The target is UPF0235 protein IPM54_15470 from Polyangiaceae.

Target sequence: MSQPPNSLPGEWDRLEVSERAGAVRFSVHVRPRSSRSAIIGVRDGSLDVALTSPPAEGAANDELRKLLARAFEVTRRDVNIIVGLASRSKLIEINGITPALVRELLSKAKR

Starting minibinder sequence: MNFNPEEQALLEAFQRQVIDMVREFMAREKDEVDEDDLGDSIAFLMKVLRGMERDFRDELERLRQ

Predicted structure:
């Protein structure tokens, strides 16, 4: 679809998201030891996230689940870290939402 | 060229992280029979691995300063 330049895809459209059986998958890159827990934006198709916890600890994974559950209006049990439990780079799966809803909720959460 | 003990430990930790991550992925995807879905999952795995490699390079550079 051709569009005028001022209609370019928004930041959240750059997040690479796939859908599988009522769940979505996307990658996350964590910035540890930040001043606050927040979704920052999209970098290289991955969700860029700041956490206050030190890297590679269970506390950081709990903080990430909590942040994403709040942003996407799901329970923490719906947020799964598929790979990368000990890594800043993680593959996430969230049950009960669609790619369109992910982008909608990210637009609201950035406020 | 030789890595000093600290650099060697960093390399070995990185290699183990990659191996563990691939094992985690295979355990999650072992029953996936749809090749298009598996291909999509592999594409995401590759993105995660590239992020890990960038982090490793950054840390190695920090040690060599």
């Amino acid at each position: 679809m051709s569009q005028p330049p001022n209609s370019l895809p928004g930041e959240w459209d750059r997040l690479e998201v796939s859908e599988r059986a009522g769940a979505v998958r996307f990658s996350v890159h964590v910035r540890p030891r930040s001043s606050r827990s927040a979704i920052i934006g999209v970098r290289d198709g991955s969700l860029d996230v700041a956490l206050t916890s030190p890297p590679a600890e269970g506390a950081a994974n709990d903080e990430l689940r909590k942040l994403l559950a709040r942003a996407f209006e799901v329970t923490r049990r719906d947020v799964n870290i598929i790979v990368g439990l000990a890594s800043r780079s993680k593959l996430i799966e969230i049950n009960g939402i669609t790619p369109a809803l992910v982008r909608e909720l990210l637009s609201k959460a950035k406020r | 060229m030789n890595f000093n003990p600290e650099e060697q430990a960093l390399l070995e930790a990185f290699q183990r992280q990659v191996i563990d991550m691939v094992r985690e992925f295979m355990a999650r995807e072992k029953d996936e029979v749809d090749e298009d879905d598996l291909g999509d999952s592999i594409a995401f795995l590759m993105k995660v691995l590239r992020g890990m490699e960038r982090d490793f390079r950054d840390e190695l550079e920090r040690l060599r300063q």

All structures and binding effects here are model predictions, so experiments might show something different.

## Trial 1: Lys47→Ala

The binder's Lys47→Ala variant is examined for binding, and the predicted result is parity with the starting design, which remains the template, or best design so far. Lys47, on helix 2, lies against target Glu16 and forms a salt bridge with it. Alanine cannot keep that bridge, suggesting that it is dispensable, although the new residue's placement is uncertain.

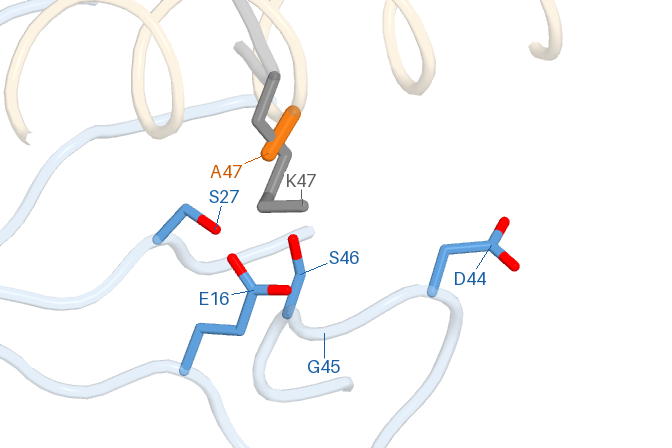
Lys47→Ala is shown with the old side chain in gray, the new one in orange, and target Glu16, Ser27, Asp44, Gly45 and Ser46 in blue. These views use one predicted model apiece and draw its polar contacts as dashes; the text follows the consensus of the predictions, so the two can differ.

## Trial 2: Phe44→Glu

Modeling suggests that, upon Phe44→Glu, the binder gains a great deal of affinity, and this variant becomes the template. Phenylalanine on helix 2 covers target Glu16, Val17, Ser18, Arg25, Phe26 and Leu91. Glutamate still rests on Arg25 and Leu91, but adds a salt bridge to Arg25 and a hydrogen bond to Ser18. This partly polar, positively charged patch probably suits a carboxylate better than an aromatic ring. Elsewhere, binder Glu24 gains packing and a hydrogen bond with target Leu85.

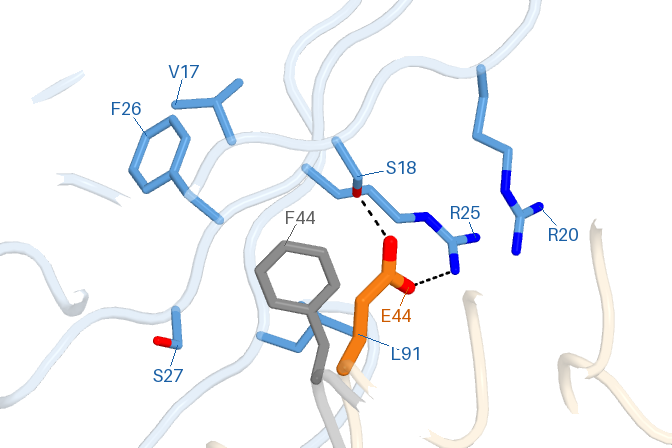
Phe44→Glu is shown with target residues including Ser18, Arg20, Arg25 and Leu91.

## Trial 3: Arg54→Tyr

Introduced into this binder, Arg54→Tyr is a predicted setback for binding and is not kept. Arginine on helix 2 forms a salt bridge with target Asp44, despite the like charge of target Arg43 nearby. Tyrosine only grazes both, so the bridge seems to be worth more than relief from the repulsion.

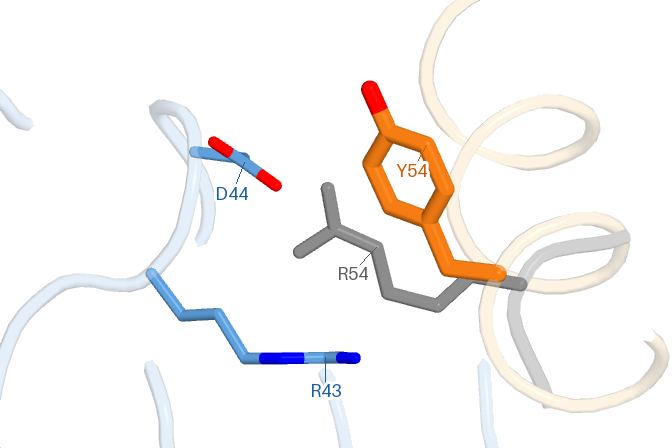
Arg54→Tyr is shown with target Arg43 and Asp44.

## Trial 4: Glu24→Tyr and Glu29→Met

For the variant with Glu24→Tyr and Glu29→Met, both on helix 1, the computed result is a loss of binding relative to the template. Glu24 hydrogen-bonds to the backbone of target Gly84 and Leu85, whereas tyrosine bonds to target Arg25 and lies against Ile82 and Val83. Methionine gives up Glu29's salt bridge to target Arg25 and finds no lasting partner. Either swap could be responsible, and neither is kept.

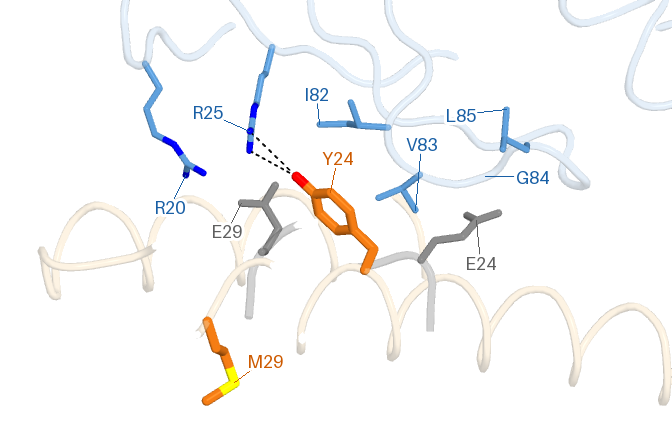
Glu24→Tyr and Glu29→Met are shown with target Arg20, Arg25 and Ile82 through Leu85.

## Trial 5: Met21→Gly

Upon Met21→Gly, the binder gains substantially in modeled affinity, and the swap is carried forward. Methionine on helix 1 presses against target Val83, which glycine hardly reaches. Binder Gln17, however, now hydrogen-bonds to the backbone of target Ala86 and meets Ser87. Removing bulk may let the helix settle closer to this target loop, outweighing glycine's usual cost to helix stability.

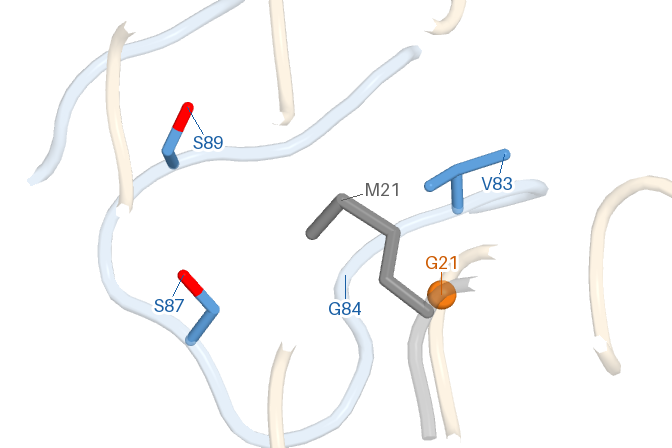
Met21→Gly is shown with target Val83, Gly84, Ser87 and Ser89.

## Trial 6: Glu24→Ile

Glu24→Ile is a major setback for predicted binding, and the template stands. Glutamate fits against target Val83 and Leu85 while hydrogen-bonding to the Gly84 backbone. Isoleucine has no polar group for that bond and merely brushes target Ile82. New hydrogen bonds from binder Gly51 and Asp55 to target Ser89 apparently do not compensate.

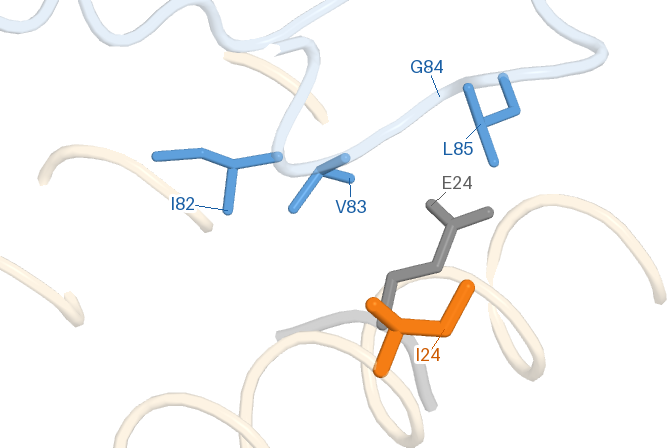
Glu24→Ile is shown with target Ile82, Val83, Gly84 and Leu85.

## Trial 7: Phe25→Gln

When Phe25→Gln is examined, the result is a large predicted loss of binding, so phenylalanine stays. Its ring on helix 1 only skims target Ile82 and Val83, and glutamine makes fuller contact with Val83, so the direct contacts do not explain the loss. The ring may instead support the packing between the binder's helices.

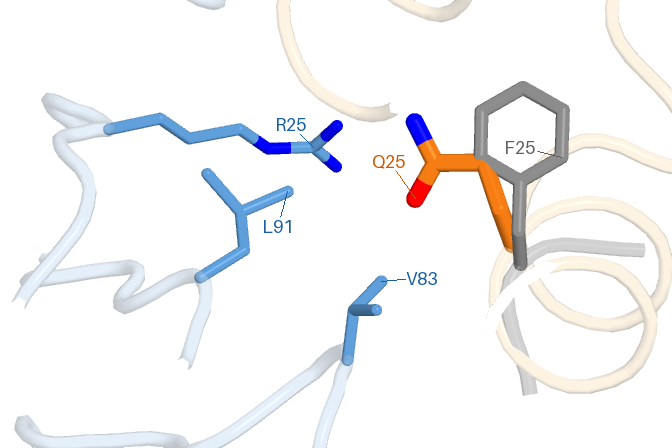
Phe25→Gln is shown with target Arg25, Val83 and Leu91.

## Trial 8: Gly51→His

Modeling suggests that the binder loses affinity upon Gly51→His, and the swap is dropped. Glycine on helix 2 makes marginal contact with target Ser89. Histidine adds a hydrogen bond to target Ser46, but binder Lys47 loses its hold on target Ser27, Asp44 and Gly45. The larger side chain may displace this neighbor one helical turn away.

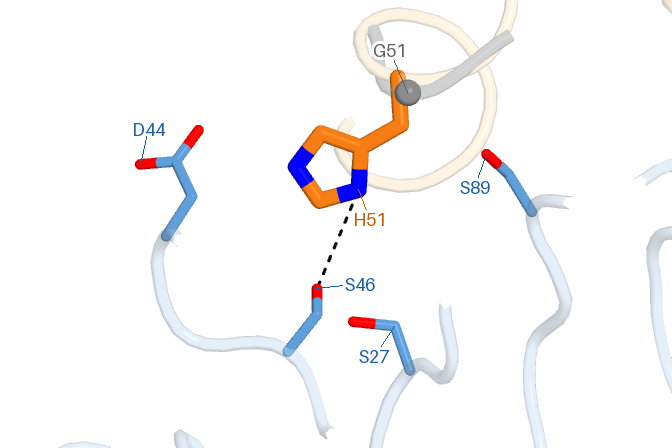
Gly51→His is shown with target Ser27, Asp44, Ser46 and Ser89.

## Trial 9: Asp37→Leu and Glu59→Asp

Introduced together, Asp37→Leu and Glu59→Asp are a predicted improvement for binding, and both enter the template. Position 37, early in helix 2, has little contact with target Arg20 before or after the swap. Near the other end, Glu59 has no stable partner, whereas the shorter aspartate forms a salt bridge with target Arg88. That bridge is a plausible cause, but neither swap is tested alone.

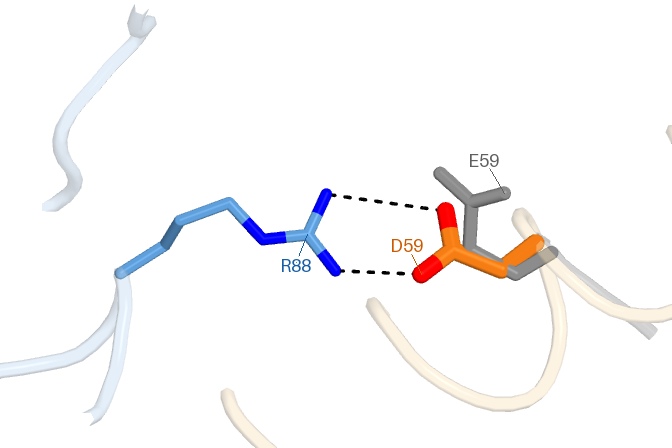
Glu59→Asp is shown with target Arg88.

## Trial 10: Asp40→Gln

Binding computed for the Asp40→Gln variant is on a par with the template, which is unchanged. Both side chains sit on helix 2 at the fringe of target Arg20, so the negative charge seems to contribute little here.

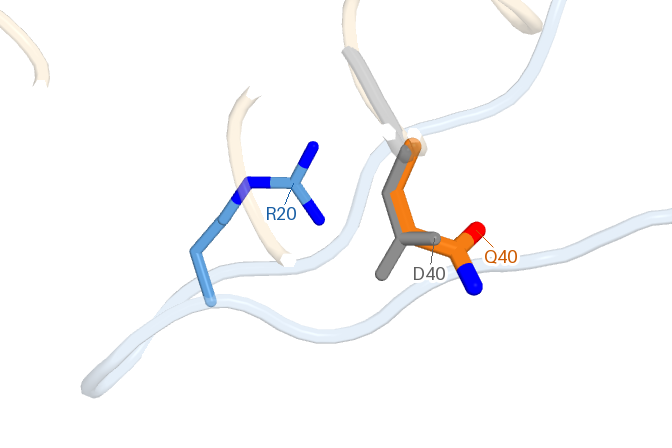
Asp40→Gln is shown with target Arg20.

## Trial 11: Val48→Ile and Arg54→Gly

With Val48→Ile and Arg54→Gly, the binder is predicted to retain its affinity, and the pair is not adopted. Isoleucine on helix 2 covers the same target residues as valine (Val83, Ser89, Lys90 and Leu91), though a backbone hydrogen bond to Ser89 disappears. Glycine removes both the attraction to target Asp44 and the repulsion from Arg43. The swaps may each be neutral, or their effects may cancel.

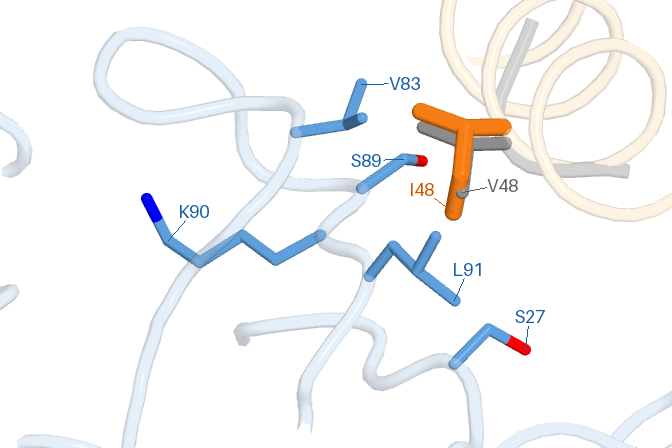
Val48→Ile is shown with target Ser27, Val83, Ser89, Lys90 and Leu91.

## Trial 12: Gly21→Ile and Glu44→Phe

Together, Gly21→Ile and Glu44→Phe are a severe setback for modeled binding, and both are discarded. Isoleucine puts bulk against target Val83 and Gly84, while binder Gln17 loses its packing with target Ser87. Phenylalanine forfeits the hydrogen bond to target Ser18 and the template's salt bridges to Arg20 and Arg25. Trials 2 and 5 suggest that both swaps contribute, in unknown shares.

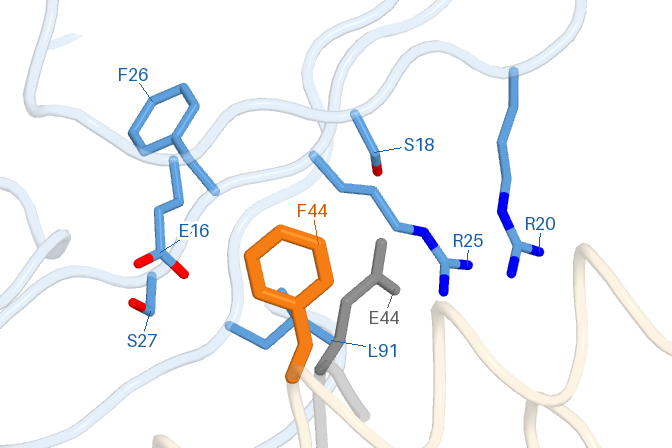
Glu44→Phe is shown with target residues including Ser18, Arg20, Arg25, Phe26 and Leu91.

## Trial 13: Lys47→Tyr

The predicted result for Lys47→Tyr is a loss of binding relative to the template, so lysine remains. Tyrosine preserves contact with target Ser27, Asp44 and Gly45 but loses the Glu16 salt bridge and the packing against Ser46. Because alanine is tolerated in trial 1, the missing bridge is an unlikely sole cause. The bulky ring may shift helix 2, as the backbone hydrogen bond to target Ser89 moves from binder Val48 to Gly51.

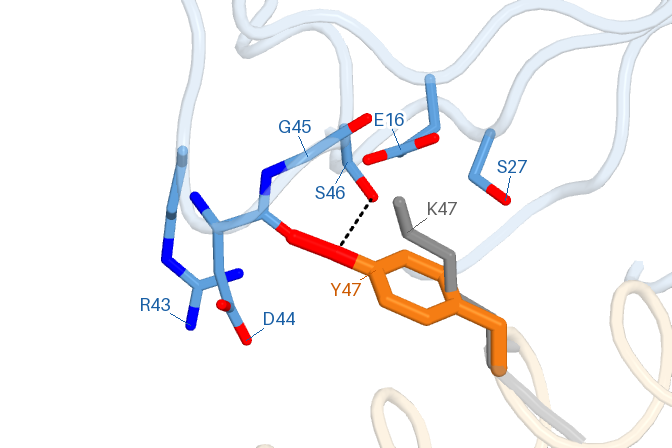
Lys47→Tyr is shown with target Glu16, Ser27 and Arg43 through Ser46.

## Trial 14: Ala13→Glu

Modeling suggests that the binder retains its affinity upon Ala13→Glu, leaving the template as it is. Alanine on helix 1 has no consistent target contact, and glutamate just reaches target Ala86. A distant salt bridge appears between binder Asp58 and target Arg43, without evident benefit.

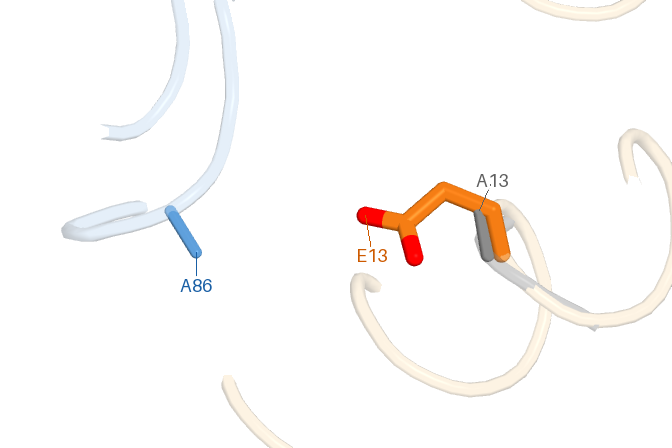
Ala13→Glu is shown with target Ala86.

## Trial 15: Glu24→Leu

In this binder, Glu24→Leu is a large predicted setback for binding and is not kept. Leucine makes only glancing contact with target Ile82 and Leu85, and the hydrogen bond to the Gly84 backbone is gone. Two differently branched hydrophobic residues now fare alike, pointing to a need for glutamate's polar tip.

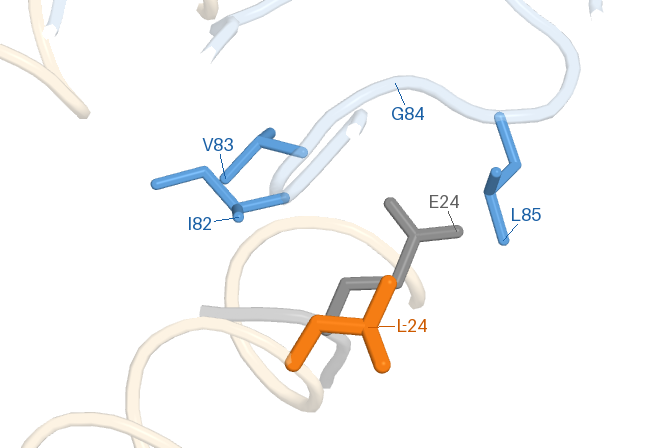
Glu24→Leu is shown with target Ile82, Val83, Gly84 and Leu85.

## Trial 16: Glu29→Tyr

The Glu29→Tyr variant shows a computed loss of binding, and the template holds. The salt bridge to target Arg25 gives way to a hydrogen bond and packing with the same arginine. The lost charge pairing or the size of the ring could account for the decline.

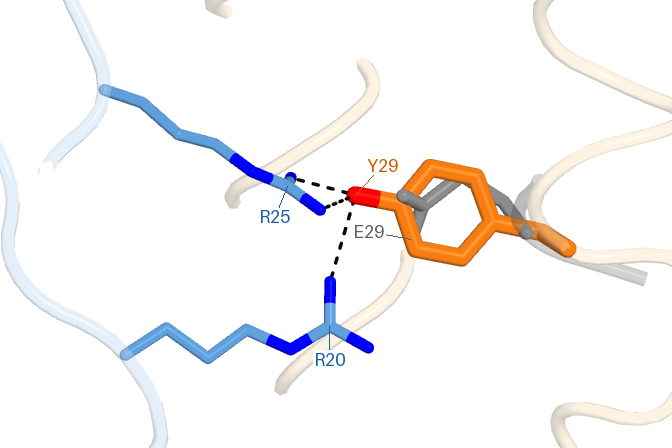
Glu29→Tyr is shown with target Arg20 and Arg25.

## Trial 17: Arg28→Ala

Upon Arg28→Ala, the binder is expected to keep about the same affinity, and the template retains arginine. Arg28 on helix 1 leans on target Ile82 and forms a salt bridge with Glu93, while alanine scarcely meets Ile82. These contacts appear to add little overall, as is common for solvent-exposed charge pairs.

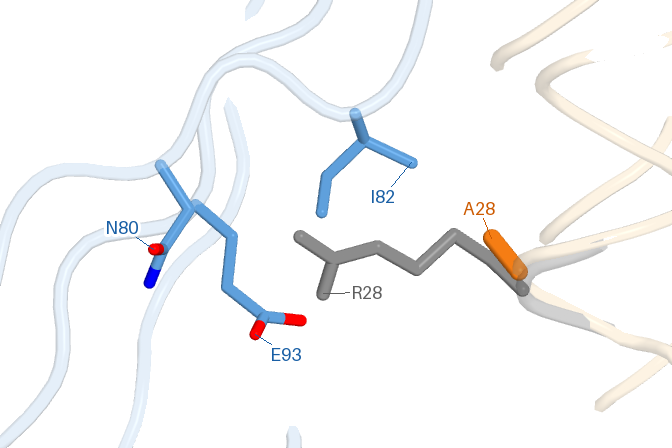
Arg28→Ala is shown with target Asn80, Ile82 and Glu93.

## Trial 18: Ala13→Glu and Glu29→His

Introduced as a pair, Ala13→Glu and Glu29→His improve predicted binding, and both are carried forward. Glu13 again only brushes target Ala86. Histidine replaces the salt bridge to target Arg25 with a hydrogen bond, and binder Phe25 and Leu45 now close against target Val83. Since Ala13→Glu alone is neutral, histidine likely drives the gain, by itself or in combination. Position 29 therefore need not be acidic, and histidine may allow a closer fit than the larger tyrosine.

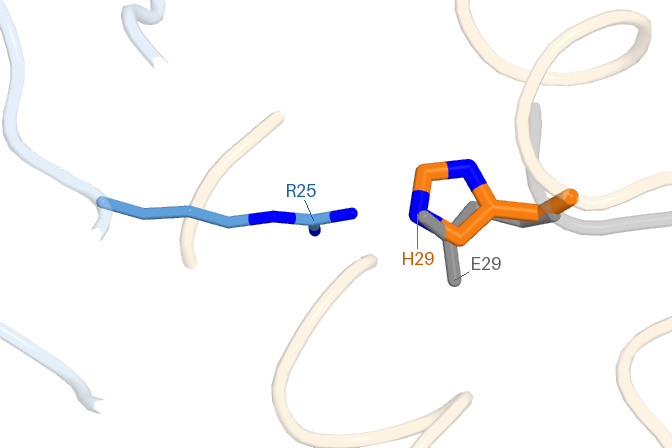
Glu29→His is shown with target Arg25.

## Trial 19: Asp40→Glu

When Asp40→Glu is examined for binding, the prediction is parity with the template, and aspartate stays. The longer side chain turns a marginal contact with target Arg20 into a salt bridge. It may add little because binder Ser41 and Glu44 already engage that arginine.

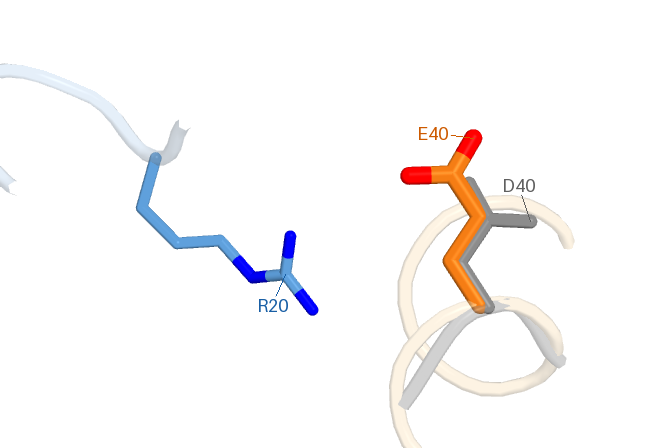
Asp40→Glu is shown with target Arg20.

## Final design and target preferences

The best design comes from trial 18 and is predicted to bind far better than the start, with a confidently modeled interface. It carries Ala13→Glu, Met21→Gly, Glu29→His, Asp37→Leu, Phe44→Glu and Glu59→Asp.

Final sequence: MNFNPEEQALLEEFQRQVIDGVREFMARHKDEVDEDLLGDSIAELMKVLRGMERDFRDDLERLRQ

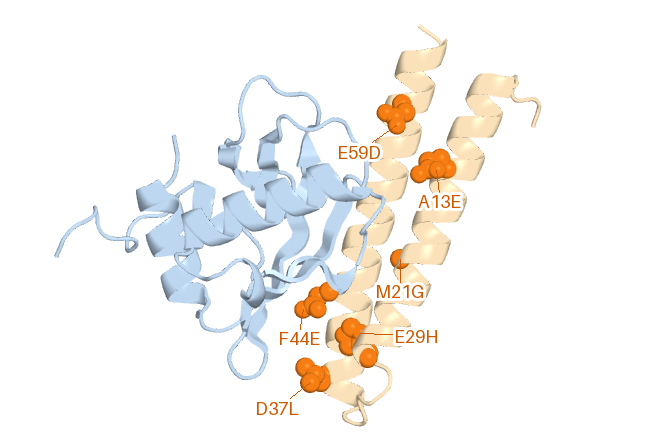
The final complex is shown with the target in pale blue, the binder in pale orange, and side chains that differ from the start as orange spheres.

The predictions favor two glutamates as the binder's anchors: Glu44 against target Ser18, Arg20 and Arg25, and Glu24 against the backbone of target Gly84 and Leu85. Near target Val83, they favor glycine at binder position 21 and phenylalanine at 25, while an aliphatic residue at 48 covers target Ser89 through Leu91. Histidine is the preferred residue tried at binder position 29, facing target Arg25. Binder Leu37 and Asp59, beside target Arg20 and Arg88 respectively, are supported only as a pair.

The predictions disfavor aliphatic residues at binder position 24, glutamine at 25, bulk at 21 or 51, phenylalanine at 44, and tyrosine at 29, 47 or 54. Positions 13, 28 and 40 tolerate the swaps tried, and a salt bridge gained or lost there matters little. Overall, the modeled target prefers well-placed polar groups at its strand arginines and loop backbone, with minimal side chains where the binder's helices seem to need room to approach.